# Side-chain replacements in a minibinder against an Achromobacter DUF4224 protein

The target is a DUF4224 domain-containing protein from Achromobacter, possibly a single domain of it.

Target sequence: MDDPILSDAALKRLTGYTKAAAQQRVLNEYGIPYRVVRKHTIVLVTHVTAWVEGREVPRHSAPNLSAVT

Starting binder sequence: SFEKILTEGDVWVLFQIGVNIRKLFAARGVSEKTVREVLRNFVKAFRVSGDKDAFRRTVRKIRKIAKDNGVSDIIKPHLNFVKYFFGYDDLSD

The predicted pose of the binder on its target:
């Protein structure tokens, strides 16, 4: 993705709030995943576009750990 | 067709379209499958917005889906805004 994390300004615009707790309530309402890092709300751009499309949103940018036996 | 990298402005507009279309189509009893199809084509329209012909084809597809489901009145202002947003105000579609 060309912009993996929404900027603070973009997150404020998207949620309508500056305070992290209020932002999280909006994200929870829509079911968009987020993380809290140093009291800031972090949202991946790809999770927003996946939500728009109605696709299952990846919960983490987990490494591809193919089962190897 | 070449797909562009979405800007934060694109993402914000798509988010608003997503909220509106879900709410308004649900009120009309339009299926979730159709809602997803429409919204996937809105995302595609943004991704192909640098290619006028691909954009036009995608807008026509959205318009047809809406017509077939009796929601042209809801779709028209959203498509008009998207055309304006990308500078395609006078695009025939």
């Amino acid at each position: 993705m060309d912009d993996p994390i929404l900027s603070d300004a973009a997150l404020k615009r998207l949620t309508g709030y500056t305070k992290a707790a209020a932002q999280q309530r909006v994200l929870n309402e829509y079911g968009i995943p987020y993380r809290v890092v140093r009291k800031h709300t972090i949202v991946l751009v790809t999770h927003v576009t996946a939500w728009v499309e109605g696709r299952e949103v990846p919960r983490h940018s987990a490494p591809n750990l193919s089962a190897v036996t | 067709s070449f797909e562009k990298i979405l800007t934060e402005g694109d993402v914000w507009v798509l988010f608003q379209i997503g909220v509106n279309i879900r709410k308004l189509f649900a009120a009309r009893g339009v299926s979730e499958k159709t809602v997803r199809e429409v919204l996937r084509n809105f995302v595609k329209a943004f991704r192909v917005s640098g290619d006028k012909d691909a954009f036009r084809r995608t807008v026509r597809k959205i318009r047809k889906i809406a017509k077939d489901n009796g929601v042209s009145d809801i779709i028209k202002p959203h498509l008009n805004f998207v055309k304006y947003f990308f500078g395609y105000d006078d695009l025939s579609d």

Nothing here has been tested at the bench, and all structures and effects on binding are computed predictions.

1. The Phe15Tyr/Arg40Gln variant is predicted to bind far less strongly than its parent, the starting design. Binder Phe15, in helix 1, lies against target Leu14, Tyr30, Ile32, Val48 and Trp51, while Arg40, in helix 2, hydrogen-bonds to the backbone of target Glu53. The variant has no reliable bound structure. A hydroxyl may be unwelcome in that hydrophobic patch, or glutamine may fall short of the backbone.

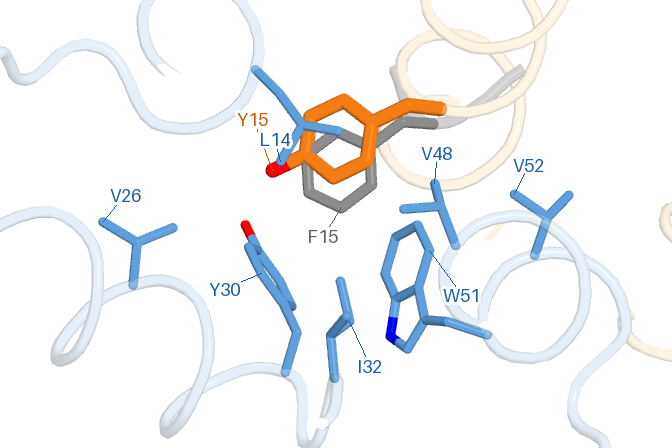
Phe15Tyr near target Leu14, Tyr30, Ile32, Val48 and Trp51, with the old side chain gray, the new one orange and target residues blue. The close-ups each come from a single predicted structure, whose polar contacts are dashed; the description keeps to bonds found in a majority of the models.

2. Arg22Met appears, in the model, to impair binding. Binder Arg22, in helix 1, rests on target Trp51 and hydrogen-bonds to the backbone of Trp51 and Val52. Methionine is long but uncharged, and its side chain cannot donate hydrogen bonds, which probably explains why the complex becomes uncertain.

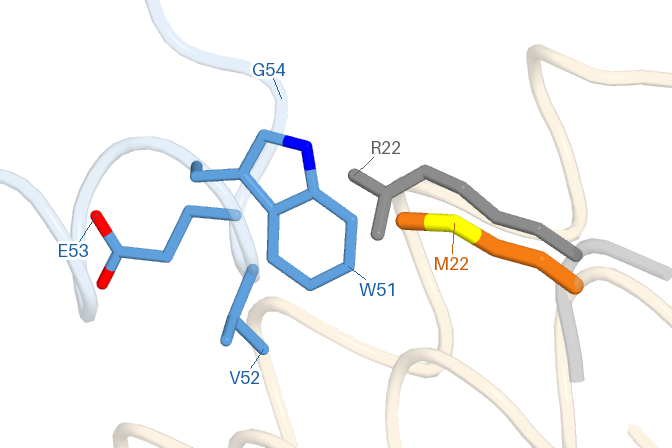
Arg22Met beside target Trp51, Val52, Glu53 and Gly54.

3. The computed effect of Val11Leu/Leu14Phe/Val43Arg on binding is strongly unfavorable. In the parent, Val11 meets target Val48, the binder's Leu14 grazes target Val52, and Val43 sits against target Val52 and Glu53. All three side chains grow, so crowding is plausible, but no dependable placement emerges to show where.

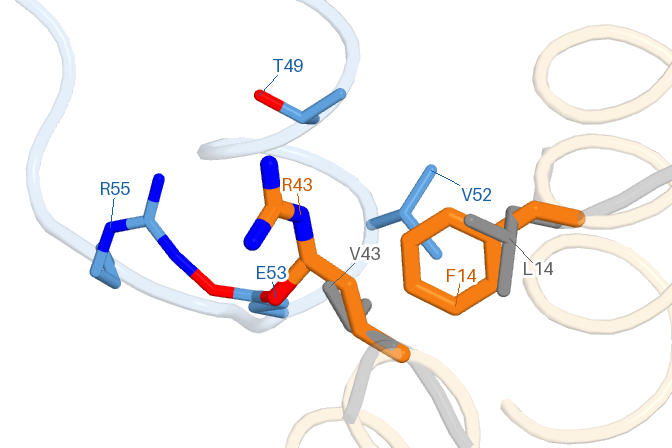
Val43Arg and Leu14Phe with target Thr49, Val52, Glu53 and Arg55.

4. With Ile5Arg/Phe15Val/Arg22Gly, predicted binding suffers severely, and the binder cannot be placed with confidence. Its loop residue Ile5 has no stable contact to lose. The likelier causes are removal of the Phe15 ring from the target's hydrophobic patch and loss of the Arg22 hydrogen bonds.

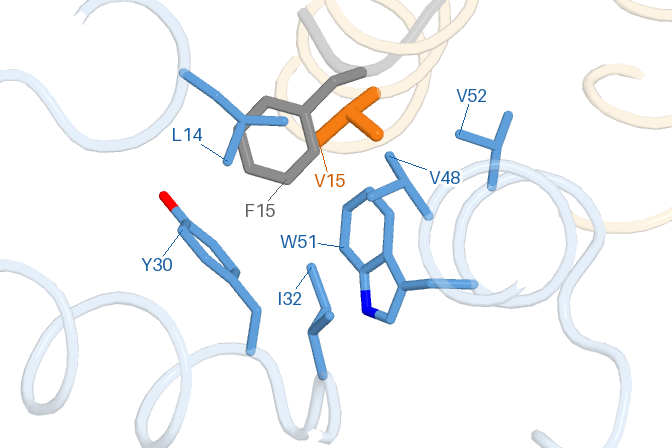
Phe15Val, laid onto the parent's pose, among target Leu14, Tyr30, Ile32, Val48, Trp51 and Val52.

5. Relative to the parent, Val19Ala/Val43Ala greatly weakens the modelled association. Binder Val19, in helix 1, touches target Tyr30 and Trp51, and Val43, in helix 2, covers target Val52 and Glu53. Shortening both presumably strips nonpolar contact from two helices at once, although no trustworthy structure is available to confirm this.

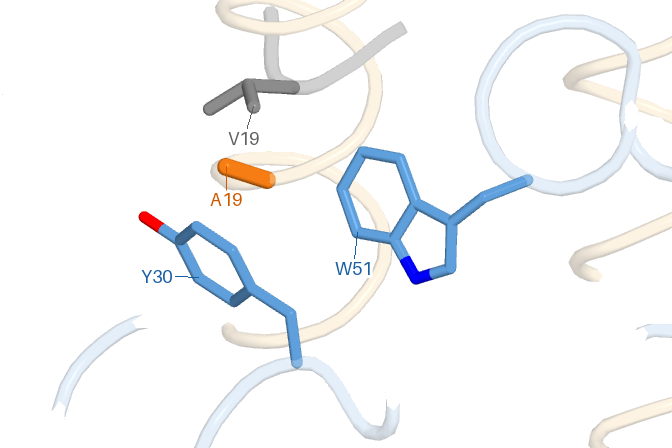
Val19Ala beside target Tyr30 and Trp51.

6. Evaluating Trp12Ala suggests better predicted binding. Binder Trp12, in helix 1, leans on target Arg13 and hydrogen-bonds to its backbone. Alanine gives up that bond but touches both Arg13 and Leu14 of the target. Binder Gln16 also gains a hydrogen bond to the backbone of target Leu14, and Val11 reaches target Val45. The smaller residue may let the helix settle closer, offsetting a new approach of like charges between binder Arg47 and target Arg55. This variant becomes the parent.

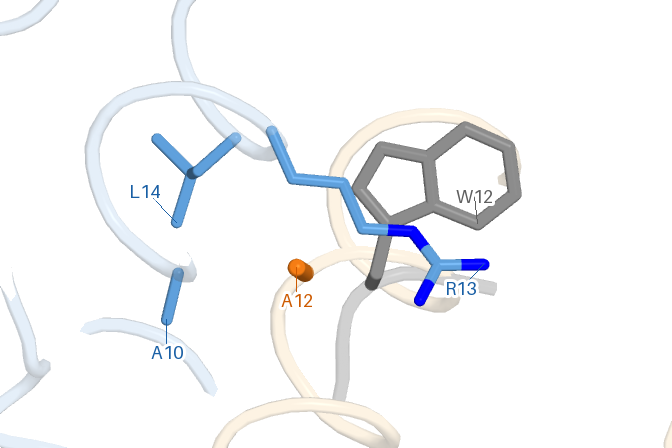
Trp12Ala beside target Ala10, Arg13 and Leu14.

7. The Thr7Asn/Glu8Asp/Ala12Phe variant seems, by prediction, to bind less strongly than the parent. Binder position 7 makes no lasting contact either way. Asp8 keeps a hydrogen bond to target Ser7 but loses the one to its backbone. Phe12 touches the same residues as alanine, yet the Gln16 hydrogen bond disappears, as does the contact of binder Leu14 with target Val52. Renewed bulk at position 12 may hold the helix away, though it is not tested alone.

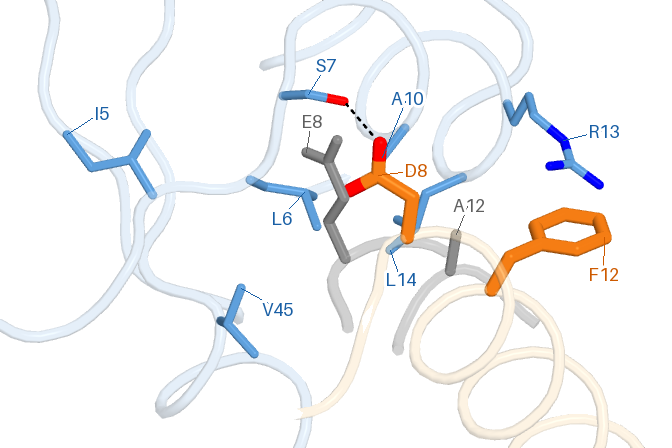
Glu8Asp and Ala12Phe near target Ser7, Ala10, Arg13 and Leu14.

8. Leu6Phe/Val11Tyr/Arg47Tyr is expected to impair binding greatly. In the parent, the binder's loop residue Leu6 meets target Thr49, Val11 lies against target Val45 and Val48, and Arg47 forms a salt bridge with target Glu53. The variant yields no credible complex. Aromatic rings may overfill the first two sites, and tyrosine cannot preserve the salt bridge.

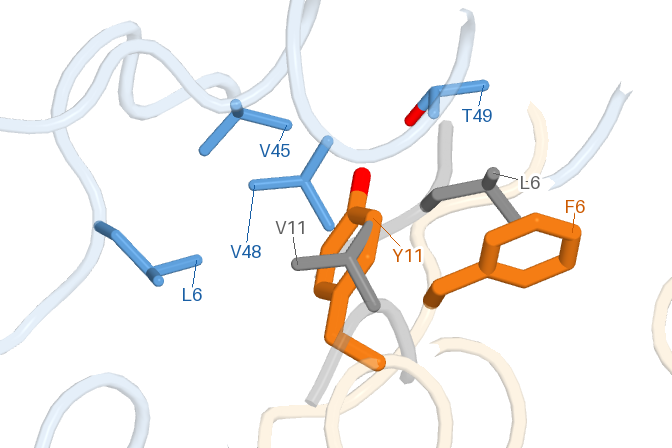
Val11Tyr and Leu6Phe with target Leu6, Val45, Val48 and Thr49.

9. The predicted effect of Leu14Met is strongly unfavorable. The binder's Leu14, in helix 1, packs against target Val52, whereas methionine only brushes Thr49 and Val52. Since both side chains are hydrophobic and similar in size, leucine's branched shape probably matters, although this small change in contact hardly accounts for so large a loss.

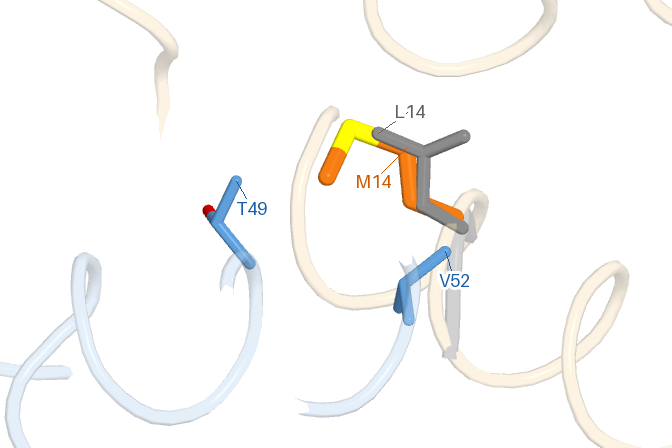
Leu14Met beside target Thr49 and Val52.

10. For Leu14Ala/Phe15Lys/Val19Ile, computed binding falls sharply, and the binder's position is unresolved. The replacements shorten the binder side chain facing target Val52, substitute a charge for the ring in the hydrophobic patch, and add bulk beside target Tyr30 and Trp51. The charge is an obvious suspect, but the three effects cannot be separated.

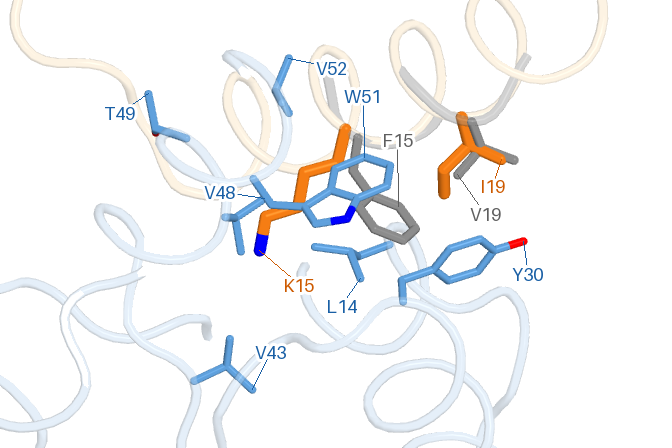
Phe15Lys and Val19Ile, laid onto the parent's pose, near target Leu14, Tyr30, Val48, Trp51 and Val52.

11. Compared with the parent, Glu8Ser/Gly9Asp/Val19Lys strengthens the predicted association. Binder Glu8 hydrogen-bonds to target Ser7 and touches Ala10, while the shorter serine bonds to the backbone of target Ile5 and Ser7. Asp9 forms a salt bridge with target Arg13, where glycine made no contact. Lys19 leaves target Trp51 but stays against Tyr30, presumably through its aliphatic stem, and Ala12 now also touches target Ala10. No single replacement can take the credit, and all three pass into the new parent.

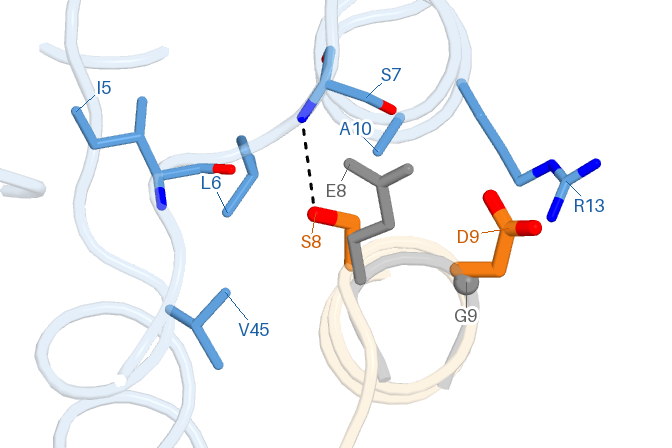
Glu8Ser and Gly9Asp near target Ile5, Ser7, Ala10 and Arg13.

12. Modelling Leu39Val/Arg40Asn suggests poorer binding. In binder helix 2, Val39 keeps leucine's contact with target Val52, but Asn40 loses arginine's hydrogen bond to the backbone of target Glu53 and only skims the surface. Binder Val43 also parts from Val52. New hydrogen bonds from binder Arg36 to the backbone of target Glu53 and Gly54, and a contact between binder Val13 and target Arg13, apparently fail to compensate for the shorter side chains.

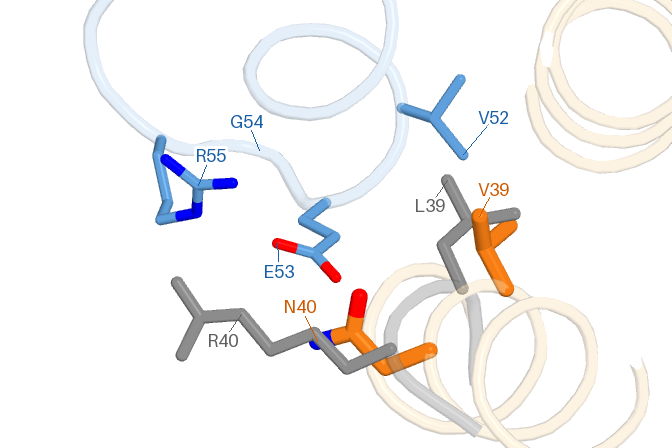
Arg40Asn and Leu39Val beside target Val52, Glu53, Gly54 and Arg55.

13. The Gln16Glu variant is predicted to bind about as strongly as the parent, which is retained. Glutamate lacks the amide with which binder Gln16 hydrogen-bonds to the backbone of target Leu14, and it only grazes target Arg13 and Leu14. Binder Ala12 also loses touch with target Ala10. The glutamine bond may therefore contribute little by itself.

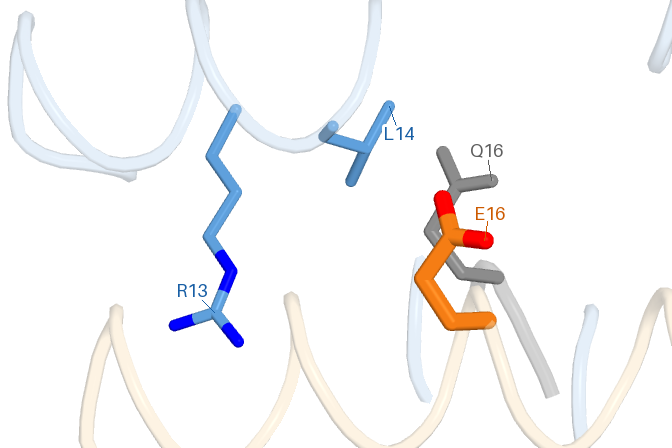
Gln16Glu beside target Arg13 and Leu14.

14. Gln16His appears to improve computed binding. Where glutamine bonds only to the backbone of target Leu14, histidine bonds to the backbone of both Arg13 and Leu14 and also packs against Leu14. A ring that combines hydrogen bonding with surface contact seems to suit this site better than glutamine or glutamate. His16 is carried forward.

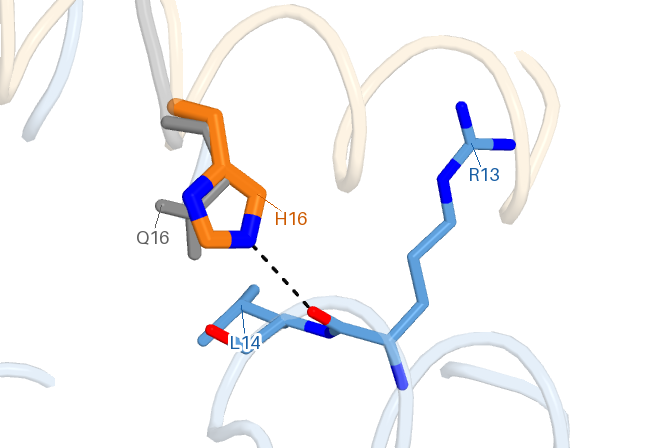
Gln16His beside target Arg13 and Leu14.

15. The modelled effect of Leu14Arg on binding is strongly unfavorable, and no convincing complex is found. The binder's leucine lies against target Val52, a nonpolar partner that offers nothing to a charged group. Together with the methionine result, this suggests that the site is selective for both shape and hydrophobicity.

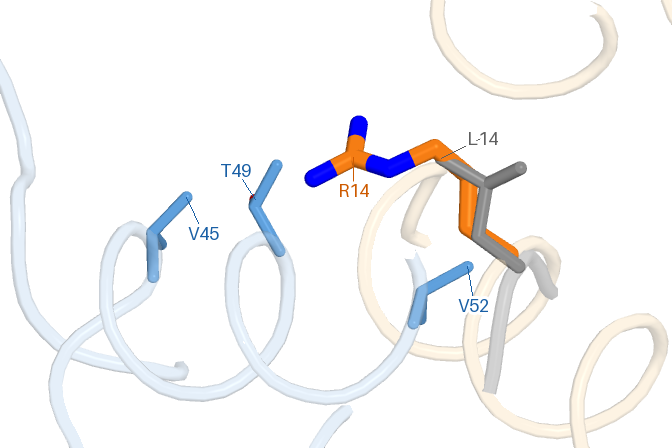
Leu14Arg, laid onto the parent's pose, near target Val45, Thr49 and Val52.

16. With Ile5Pro/Tyr84Arg, predicted binding improves. Neither original residue holds a contact with the target, and Arg84, in helix 4, makes none either. Pro5, however, packs against target Met1, and the neighboring binder Leu6 leaves target Thr49 to touch Asp2 and form backbone hydrogen bonds with Asp2 and Asp3. Binder Arg22 ceases to rest on target Trp51. Proline may shape the loop to receive the target's N-terminus, though an indirect contribution from Arg84 cannot be excluded. Both replacements enter the parent.

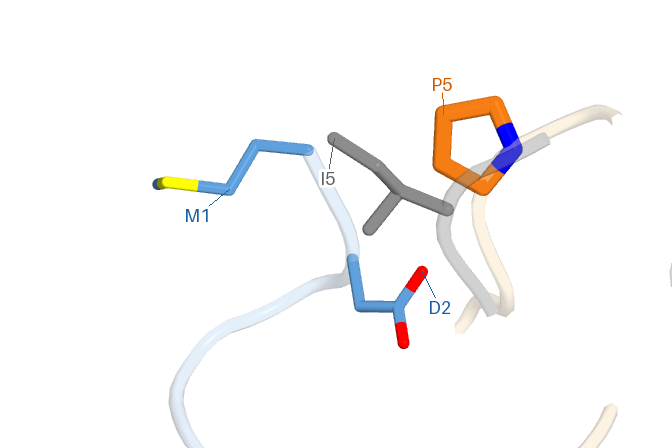
Ile5Pro beside target Met1 and Asp2.

17. Relative to the parent, Arg22Lys leaves the predicted association essentially unchanged and is not adopted. Lysine keeps the hydrogen bond to the backbone of target Trp51 and packs on that residue, but the bond to Val52 is lost, as is the contact of binder Leu14 with target Val52. Given the loss with methionine, a long, positively charged donor seems to be what matters here.

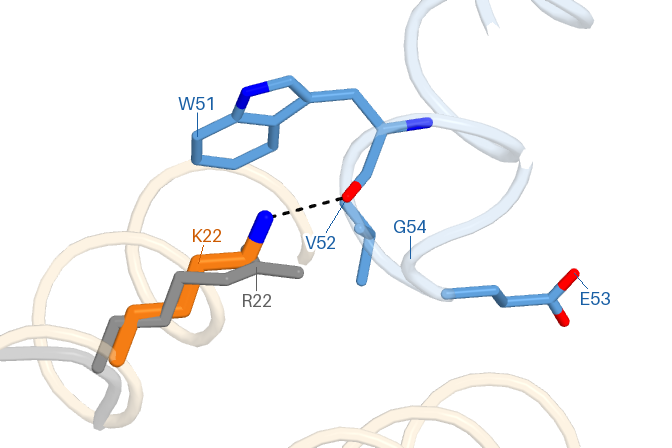
Arg22Lys beside target Trp51, Val52, Glu53 and Gly54.

The best design overall is variant 16, which carries Ile5Pro/Glu8Ser/Gly9Asp/Trp12Ala/Gln16His/Val19Lys/Tyr84Arg. Its interface is modelled with confidence, and it is predicted to bind far better than the starting design.

Final binder sequence: SFEKPLTSDDVAVLFHIGKNIRKLFAARGVSEKTVREVLRNFVKAFRVSGDKDAFRRTVRKIRKIAKDNGVSDIIKPHLNFVKRFFGYDDLSD

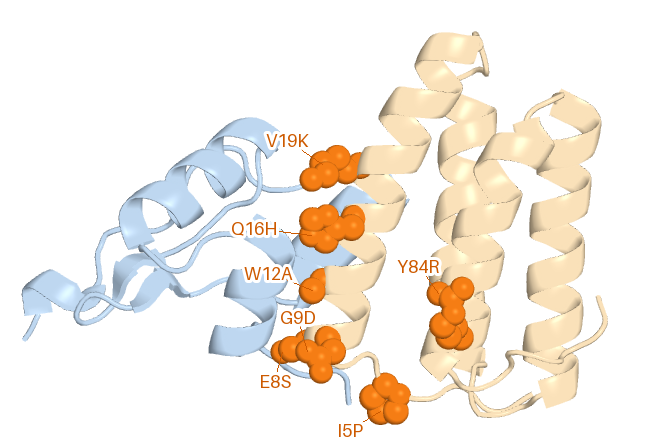
The final complex, with the target pale blue, the binder pale orange and side chains that differ from the start shown as orange spheres.

The predictions favor a binder that covers the target's hydrophobic face with closely fitted side chains. Binder Phe15 meets target Leu14, Tyr30, Ile32 and Trp51, Val11 meets target Leu6 and Val48, and the binder's Leu14, Leu39 and Val43 surround target Val52. The evidence is most direct for leucine at position 14, since the other positions are changed only in combinations.

Around this core, the model prefers hydrogen bonds to the target's backbone: histidine at binder position 16 for target Arg13 and Leu14, arginine or lysine at 22 for Trp51, and probably arginine at 40 for Glu53. Position 12 does best with a small residue. Binder Pro5, Leu6, Ser8 and Arg47 engage the target's N-terminal stretch, Arg47 through a salt bridge to Asp2. Asp9 and Lys19 belong to a favorable combination, although the Asp9 salt bridge does not persist in the final model. The changes to avoid, on these predictions, are bulk at 12, methionine at 22, and charged, enlarged or truncated side chains in the hydrophobic core.